The starting design is an 80-residue minibinder, modelled against an Mrr domain-containing protein of the type IV restriction endonuclease family from a Candidatus Aenigmatarchaeota archaeon. All structures here are computed, and every gain, loss or tie is an estimate rather than a measurement.

Target sequence: MVNLYRRGRIGEKKVANYLKEKGFKIVRRSKGSRGPYDIYARKGENKYYIQVKTGSARATSKEIRRLRSVAKKRGGVAVVIHRDKGKHKWKYLGHW

Starting binder sequence: GLRFKLPNFDAELVLDKEDGKIVGFNLSIDEEFKASEVLKEIKKQMKEAGVSKKERKRVIKKLKSILKDLQGGENINVDD

In silico complex, binder last:
């Protein structure tokens, strides 16, 4: 059986590398699922609080609310990045 | 909310029912998108939905900044 925890962390690393290639500065990667985001990154004037989802996984309403809350509190952008079959989709949840 | 899509872009803008202000958005962007087309369509949809000029400018400014980050820092020209 493939370890789902290990698979999720591999996906996070791949997304972090993707972001570095696009010029983002990766400030922090959360360990496991402990916080409201998986990746904290910066680029330009923006702070990004990013949750990574792979394959069929989707962010729950609770996860999105927690992500928006931290982004609003810290003045950043909440982002869910979905990686599937090597493709990335960007979802944005503003803090307005 | 207000929903629309382009070949490489889906969006939903969340409006406050009491004052019509945009309180959030959910965007889905494929890796291959044209920021000017995305912003032009969002602006059009907000205008058709009756979103105030002040709110449209606020939303476009923020989205333009985010989309610029995604495209590696290229300038994005969007007419008002």
């Amino acid at each position: 059986m493939v370890n789902l925890y290990r698979r999720g962390r591999i996906g996070e690393k791949k997304v972090a590398n993707y972001l570095k290639e696009k010029g983002f500065k990766i400030v922090r990667r959360s360990k496991g699922s402990r916080g409201p985001y998986d990746i904290y990154a910066r680029k330009g004037e923006n702070k990004y609080y990013i949750q990574v989802k792979t394959g069929s996984a989707r962010a729950t309403s609770k996860e999105i609310r927690r992500l928006r809350s931290v982004a609003k509190k810290r003045g950043g952008v909440a982002v869910v990045i979905h990686r599937d079959k090597g493709k990335h989709k960007w979802k944005y949840l503003g803090h307005w | 909310g207000l929903r629309f899509k382009l070949p490489n872009f889906d969006a939903e803008l969340v409006l406050d029912k009491e004052d019509g202000k945009i309180v959030g958005f959910n965007l889905s962007i494929d890796e291959e998108f044209k920021a000017s087309e995305v912003l032009k369509e969002i602006k059009k949809q907000m205008k058709e939905a009756g979103v105030s000029k002040k709110e449209r400018k606020r939303v476009i400014k923020k989205l333009k900044s985010i989309l610029k980050d995604l495209q590696g820092g290229e300038n994005i020209n969007v007419d008002d």

The binder's third strand pairs with the target's last strand, making backbone hydrogen bonds to target W90 and Y92. Its second helix lies alongside, reaching from target W96 to target K43, N46 and Y48. All mutations are in the binder. Each variant is compared with the reference, the best design so far, which at first is the starting design.

Binder S28, on the third strand, only grazes target K89, W90 and K91. What does S28E do?

Prediction: Predicted affinity is essentially unchanged, and the reference stays. The glutamate lies against target K89 and K91. The charges are complementary, but no salt bridge forms, which may be why the extra contact adds little.

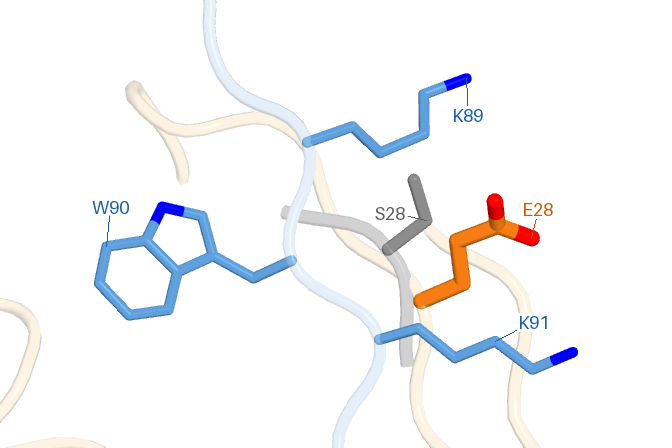
S28E near target K89, W90 and K91, with the old side chain gray, the new one orange and target residues blue. In every panel, a dashed line is a polar contact in that particular model; the text follows the consensus of the predictions, so the two can differ.

Binder L27 pairs its backbone with target Y92, while on the second helix K62 rests on target W96 and I66 on target V77 and Y92. How does L27E with K62H and I66A fare?

Prediction: It is a far poorer predicted binder, with no reliable placement on the target. Adding charge and removing nonpolar bulk near target Y92 could both hurt, but the mutations cannot be judged separately.

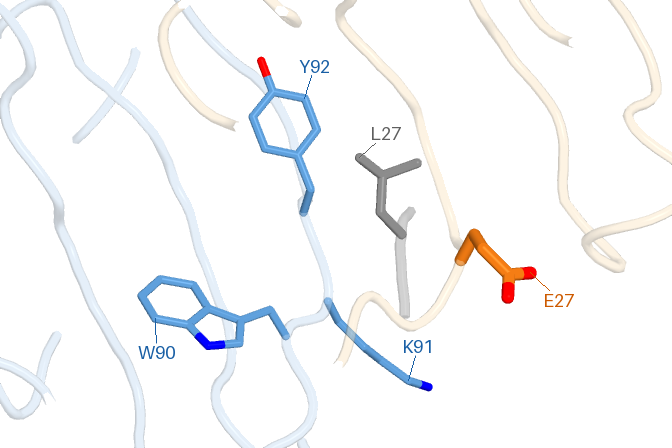
L27E beside target W90, K91 and Y92.

Binder I29 pairs with target W90 and touches Y92, and binder D30 brushes target H88 and K89. On the helix, L70 contacts target W90 and Y92, with a backbone hydrogen bond to target K22. What follows from I29W, D30Y and L70F?

Prediction: Predicted affinity holds about level, so none is kept. W29 loses the strand pairing, and binder E31 loses a hydrogen bond to target H88. However, Y30 leans on target K89, and F70 settles against target F24, Y48 and V79. Gains and losses may cancel.

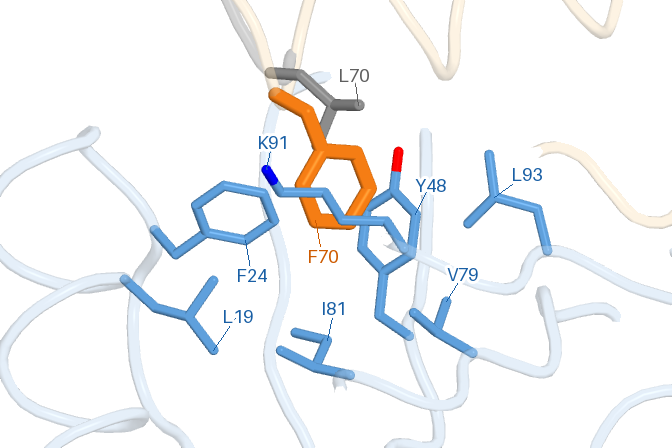
L70F with target residues including F24, Y48 and V79.

Binder I29 has a backbone bond to target W90 and a side chain against Y92. What about I29L alone?

Prediction: The variant ties with the reference, which stays. Leucine preserves the pairing and touches both target rings, so a similar nonpolar side chain seems to do the same job.

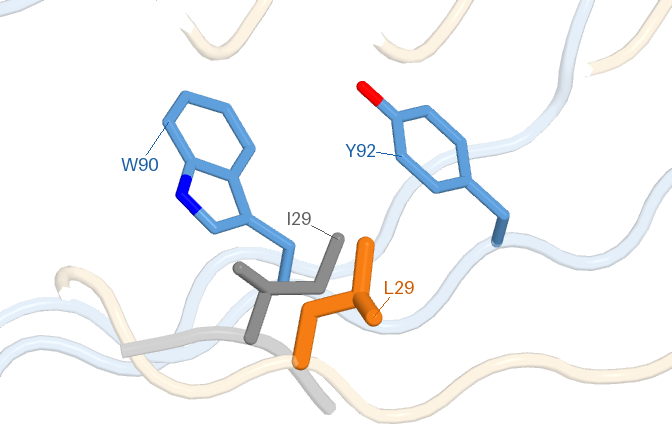
I29L next to target W90 and Y92.

Binder G24, on the third strand, makes only glancing contact with target W96. How does G24V compare?

Prediction: There is no clear change in predicted affinity, and glycine stays. V24 and binder L63 now reach target Y92, but binder I22, N26 and I29 give up contacts with target W96, L93 and Y92, respectively. The packing appears redistributed rather than improved.

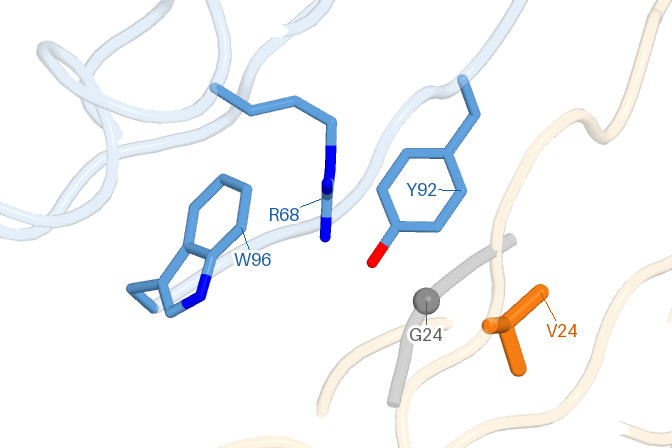
G24V with target R68, Y92 and W96.

Binder F25 lies across target Y92, G94 and W96, and S28 skims target K89 through K91. Helix residue D69 hydrogen-bonds to target K43, N46 and Y48. What happens with F25V, S28Q and D69W?

Prediction: Predicted affinity falls sharply, and the complex has no dependable pose. Shrinking the strand's aromatic side chain and putting a bulky ring in a polar site are both plausible causes.

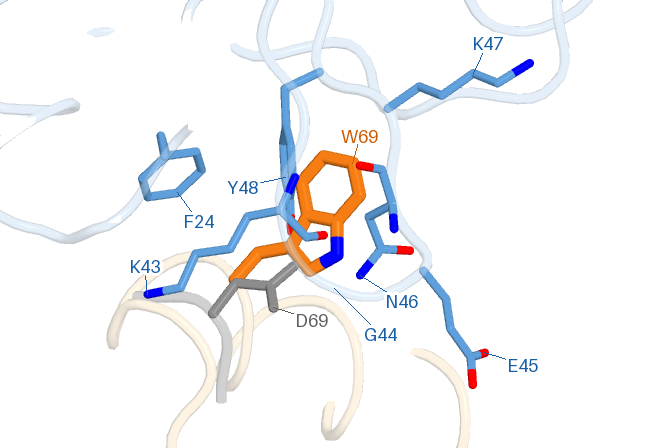
D69W, overlaid on the earlier design's pose, near target K43, N46 and Y48.

Binder E31, in the loop after the third strand, hydrogen-bonds to the side chain and backbone of target H88. What is the effect of E31L?

Prediction: Predicted affinity increases, and this variant becomes the reference. Leucine nestles against target Y18, H88 and W90, and its backbone pairs with H88. Elsewhere, binder D10 gains a backbone hydrogen bond to target K89, and binder D16 a salt bridge to target R68. Leucine probably fits this ring-lined corner better than the longer glutamate does.

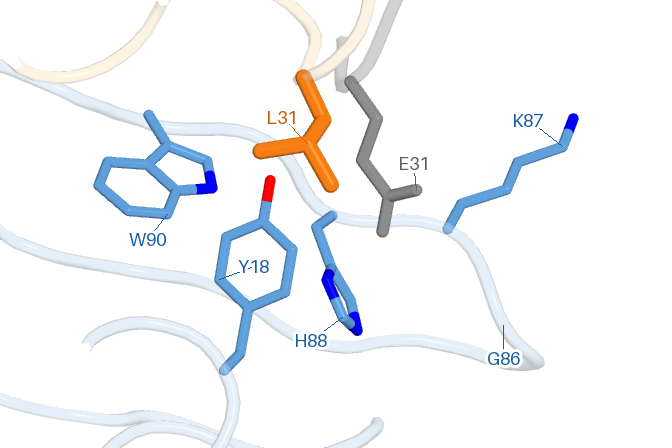
E31L among target Y18, H88 and W90.

In this reference, binder I29 still pairs with target W90. How does I29T fare?

Prediction: It is a poorer predicted binder. The pairing is lost, as are the links from binder D10 and D16 to target K89 and R68, although binder V14 gains contact with target H95. A smaller, more polar side chain may seat the strand less well.

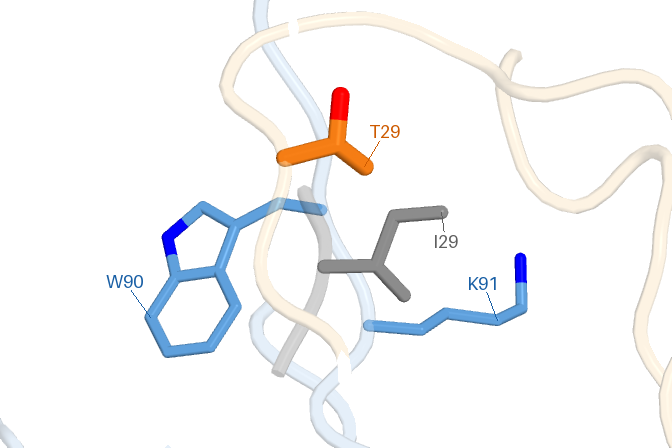
I29T near target W90 and K91, with the old binder overlaid on the new pose.

Binder F25, L27 and I29 pair with target G94, Y92 and W90, respectively, and F25 also covers the surface from target Y92 to W96. What do F25A, L27A and I29E do together?

Prediction: Predicted affinity decreases greatly. A25 pairs with target L93 instead, while A27 and E29 hardly reach the target. The strand seems to slip out of register when stripped of these nonpolar side chains, though no single mutation can be blamed.

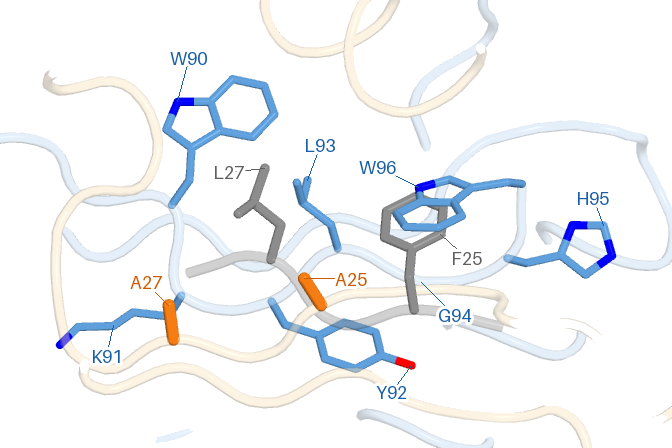
F25A and L27A along target W90 through W96.

Binder I22 on the strand and V59 on the helix both touch target W96, and binder D30 forms a salt bridge with target K89. What comes of I22D, D30N and V59I?

Prediction: The result is a much poorer predicted binder. The pose moves, none of the new residues holds a lasting target contact, and binder L31 stops pairing with target H88. Charge beside the tryptophan, the lost salt bridge or crowding by isoleucine could each contribute.

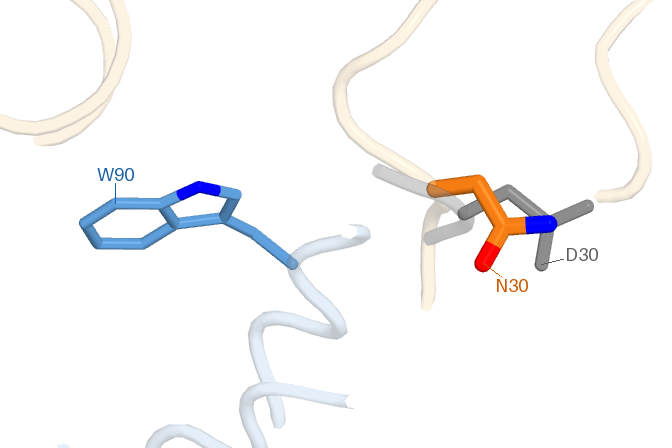
D30N near target W90, with the old binder overlaid on the new pose.

Binder V51 sits in a loop and has no persistent contact with the target. What does V51I do?

Prediction: Predicted affinity falls steeply. Isoleucine also stays off the target, yet binder D10 and D16 lose their links to target K89 and R68. The local contacts do not explain this result.

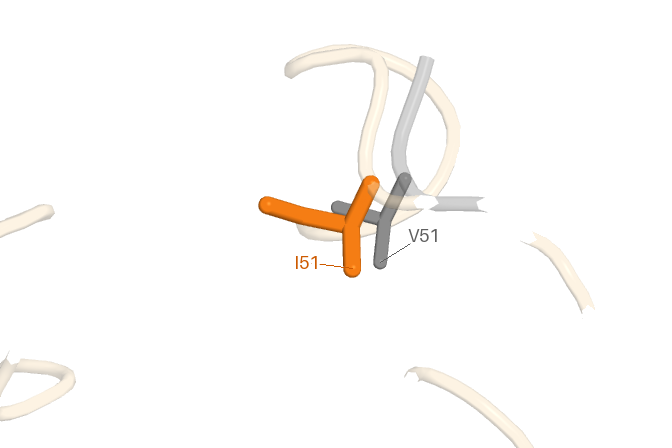
V51I, with no target residue close enough to be drawn.

Binder I29 makes the backbone hydrogen bond to target W90. How does I29E behave by itself?

Prediction: Predicted affinity decreases. Glutamate finds a salt bridge with target K22, but the pose shifts, the W90 pairing disappears and binder F25 leaves target G94. As with threonine, polarity here seems to unsettle the strand.

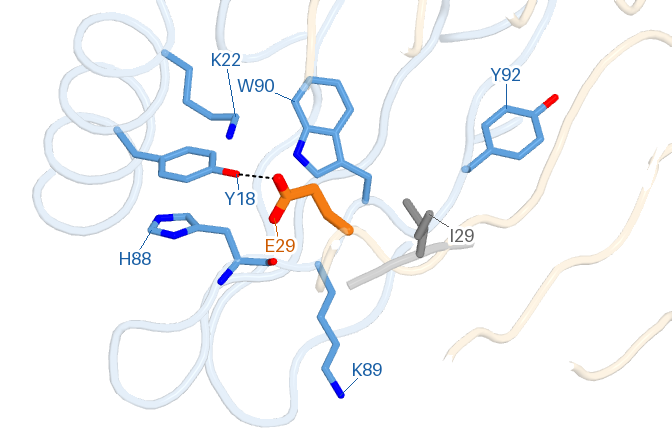
I29E with target residues including K22, W90 and Y92.

Binder D16, on the second strand, forms a salt bridge with target R68. Binder S28 lightly touches target K89 through K91, and L70 rests on target F24 and W90. What about D16E, S28E and L70H?

Prediction: This is a better predicted binder, and all three mutations pass into the new reference. E16 keeps the R68 bridge, E28 forms one with target K91, and H70 lies on target W90 while hydrogen-bonding to Y92. The added polar contacts probably help, but credit cannot be assigned, and S28E alone was neutral in the starting design.

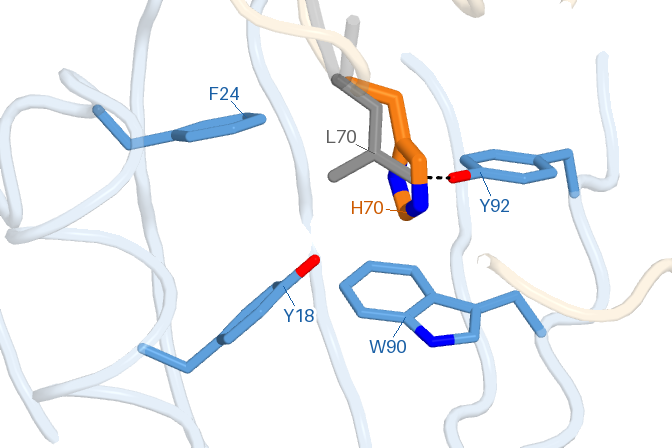
L70H among target Y18, F24, W90 and Y92.

Binder G24 skims target G94 through W96, F25 covers target Y92 through G94 and W96, and loop residue G72 grazes target K43. How do G24M, F25W and G72R compare?

Prediction: Predicted affinity falls. W25 keeps the G94 pairing and reaches target V77, but M24 and R72 make only marginal contact. Binder E16 loses its bridge to target R68, and binder N26 and I29 lose packing. The added bulk may disturb the strand's fit.

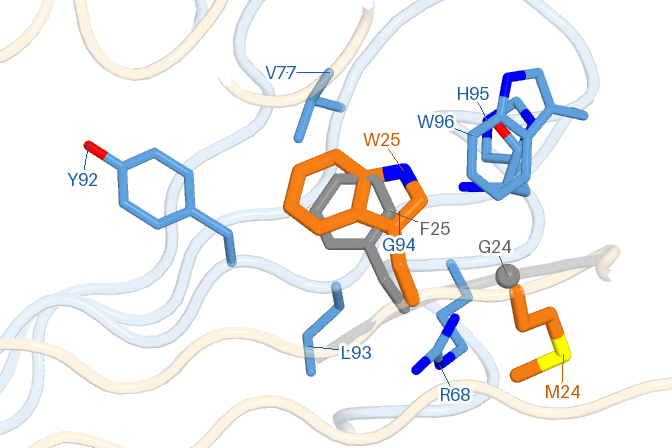
F25W and G24M near target R68, V77, Y92, G94 and W96.

Binder D69 touches target F24 and hydrogen-bonds to target K43, N46 and Y48. What is the effect of D69F?

Prediction: The variant is a far poorer predicted binder. Phenylalanine touches target F24 and K43 but makes none of those hydrogen bonds, and binder S65 loses its bond to target N46. The carboxylate likely anchors the helix in a way a nonpolar ring cannot.

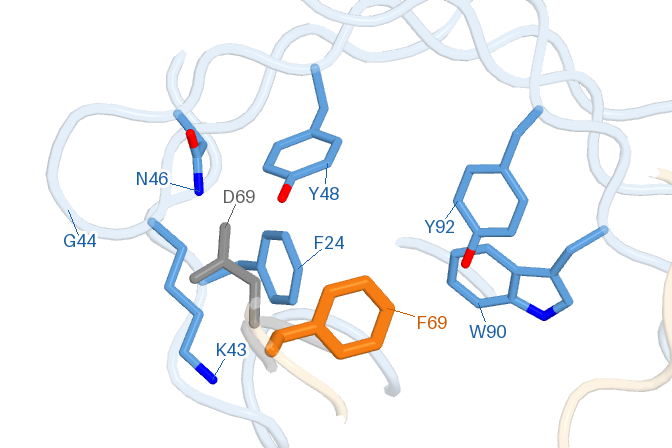
D69F beside target F24, K43, N46 and Y48.

Binder L31 lies against target Y18 and W90. What happens with L31Y?

Prediction: Predicted affinity stays about the same, and leucine remains. Tyrosine touches target Y18, H88 and W90, hydrogen-bonds to Y18 and pairs its backbone with H88. Binder I29 loses contact with target Y92, which may offset those gains.

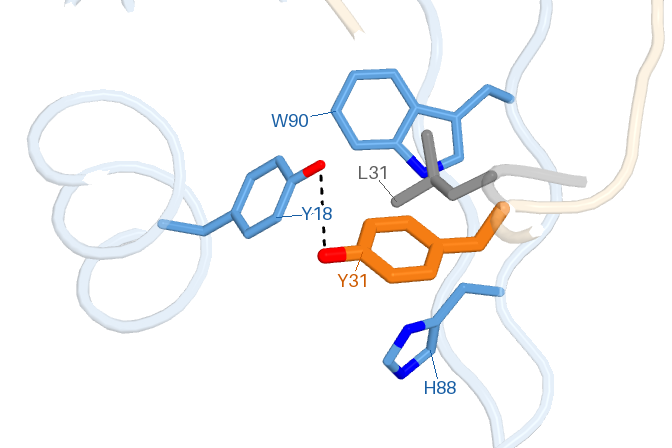
L31Y with target Y18, H88 and W90.

Binder R58 and K62 both lean on target W96, while D69 bonds to target K43, N46 and Y48. What follows from R58K, K62L and D69N?

Prediction: There is a large decrease in predicted affinity. K58 stays on target W96, L62 moves to target G94, and N69 retains only the K43 contacts. Binder S65 again loses target N46. This is consistent with position 69 needing its charge, although the other mutations may share responsibility.

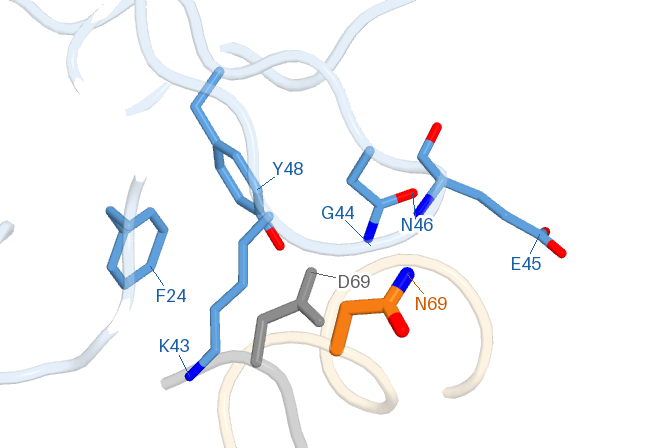
D69N near target K43, N46 and Y48.

Binder H70 rests on target W90 and hydrogen-bonds to Y92. How does H70I fare?

Prediction: Predicted affinity falls by a wide margin. Isoleucine touches target Y92 without the hydrogen bond and leaves W90, while binder R58 and I66 lose target W96 and Y92. Nonpolar leucine served in earlier references, so isoleucine's branching close to the backbone may matter along with the lost bond.

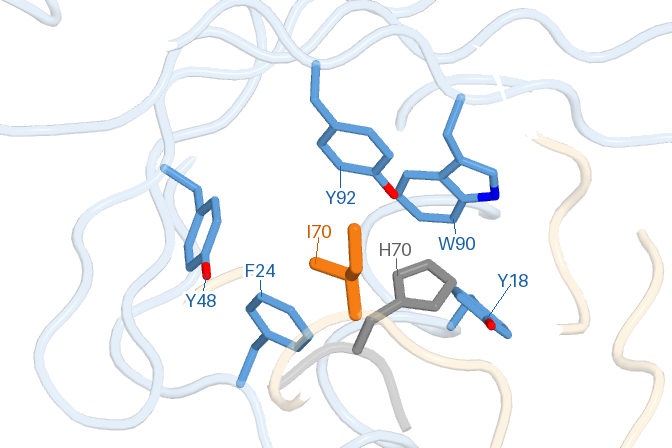
H70I with target F24, Y48, W90 and Y92.

Binder L31 makes nonpolar contact with target Y18 and W90. What does L31D do?

Prediction: Predicted affinity rises, and the mutation is kept. Aspartate hydrogen-bonds to target Y18, H88 and W90 and to the H88 backbone, while binder H70 gains a backbone bond to target K22. These rings carry polar groups, and the short carboxylate seems to meet them better than the original glutamate, which bonded only to H88.

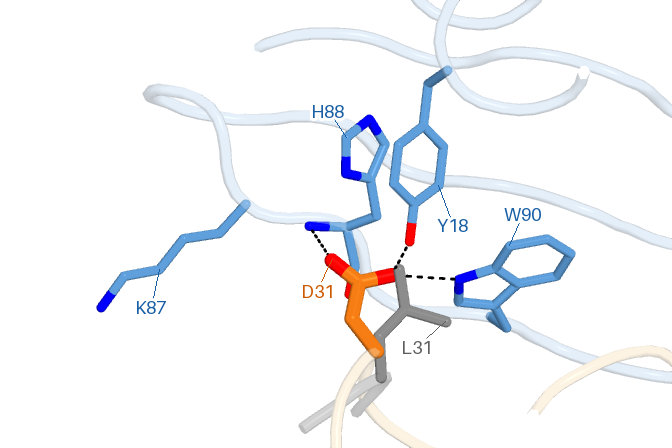
L31D among target Y18, K87, H88 and W90.

This last variant is the best overall. It differs from the start by D16E, S28E, E31D and L70H, and it is a far better predicted binder, with a confidently modelled interface.

Final binder sequence: GLRFKLPNFDAELVLEKEDGKIVGFNLEIDDEFKASEVLKEIKKQMKEAGVSKKERKRVIKKLKSILKDHQGGENINVDD

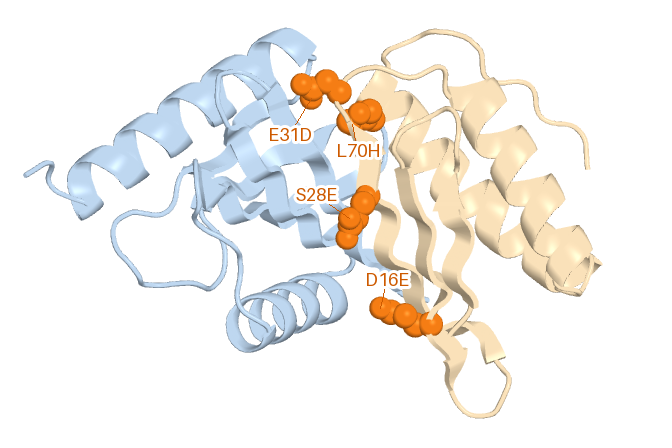
The final complex, with the target pale blue, the binder pale orange and side chains that differ from the start as orange spheres.

The predictions favor a binder strand that pairs with target W90, Y92, G94 and W96 and covers that stretch with nonpolar side chains. Binder F25, L27 and I29 supply them, with leucine also acceptable at 29. Binder I22, R58, V59 and K62 surround target W96, and binder I66 covers target V77 and Y92.

Around that core, the models favor well-placed polar groups. Aspartate suits binder position 69, facing target N46 and Y48, and position 31, facing target Y18, H88 and W90. Histidine at 70 combines packing with a hydrogen bond to target Y92. Acidic binder residues D10, D30, E28 and E16 meet target K89, K91 and R68, though their separate contributions are uncertain.

The predictions argue against threonine or glutamate at binder position 29, phenylalanine at 69, and isoleucine at 70 or, for unclear reasons, at 51. Shrinking F25 or L27 also looks risky, on the evidence of combined mutations only. Extra contacts are not expected to help if they cost the strand its register or the helix its hydrogen bonds.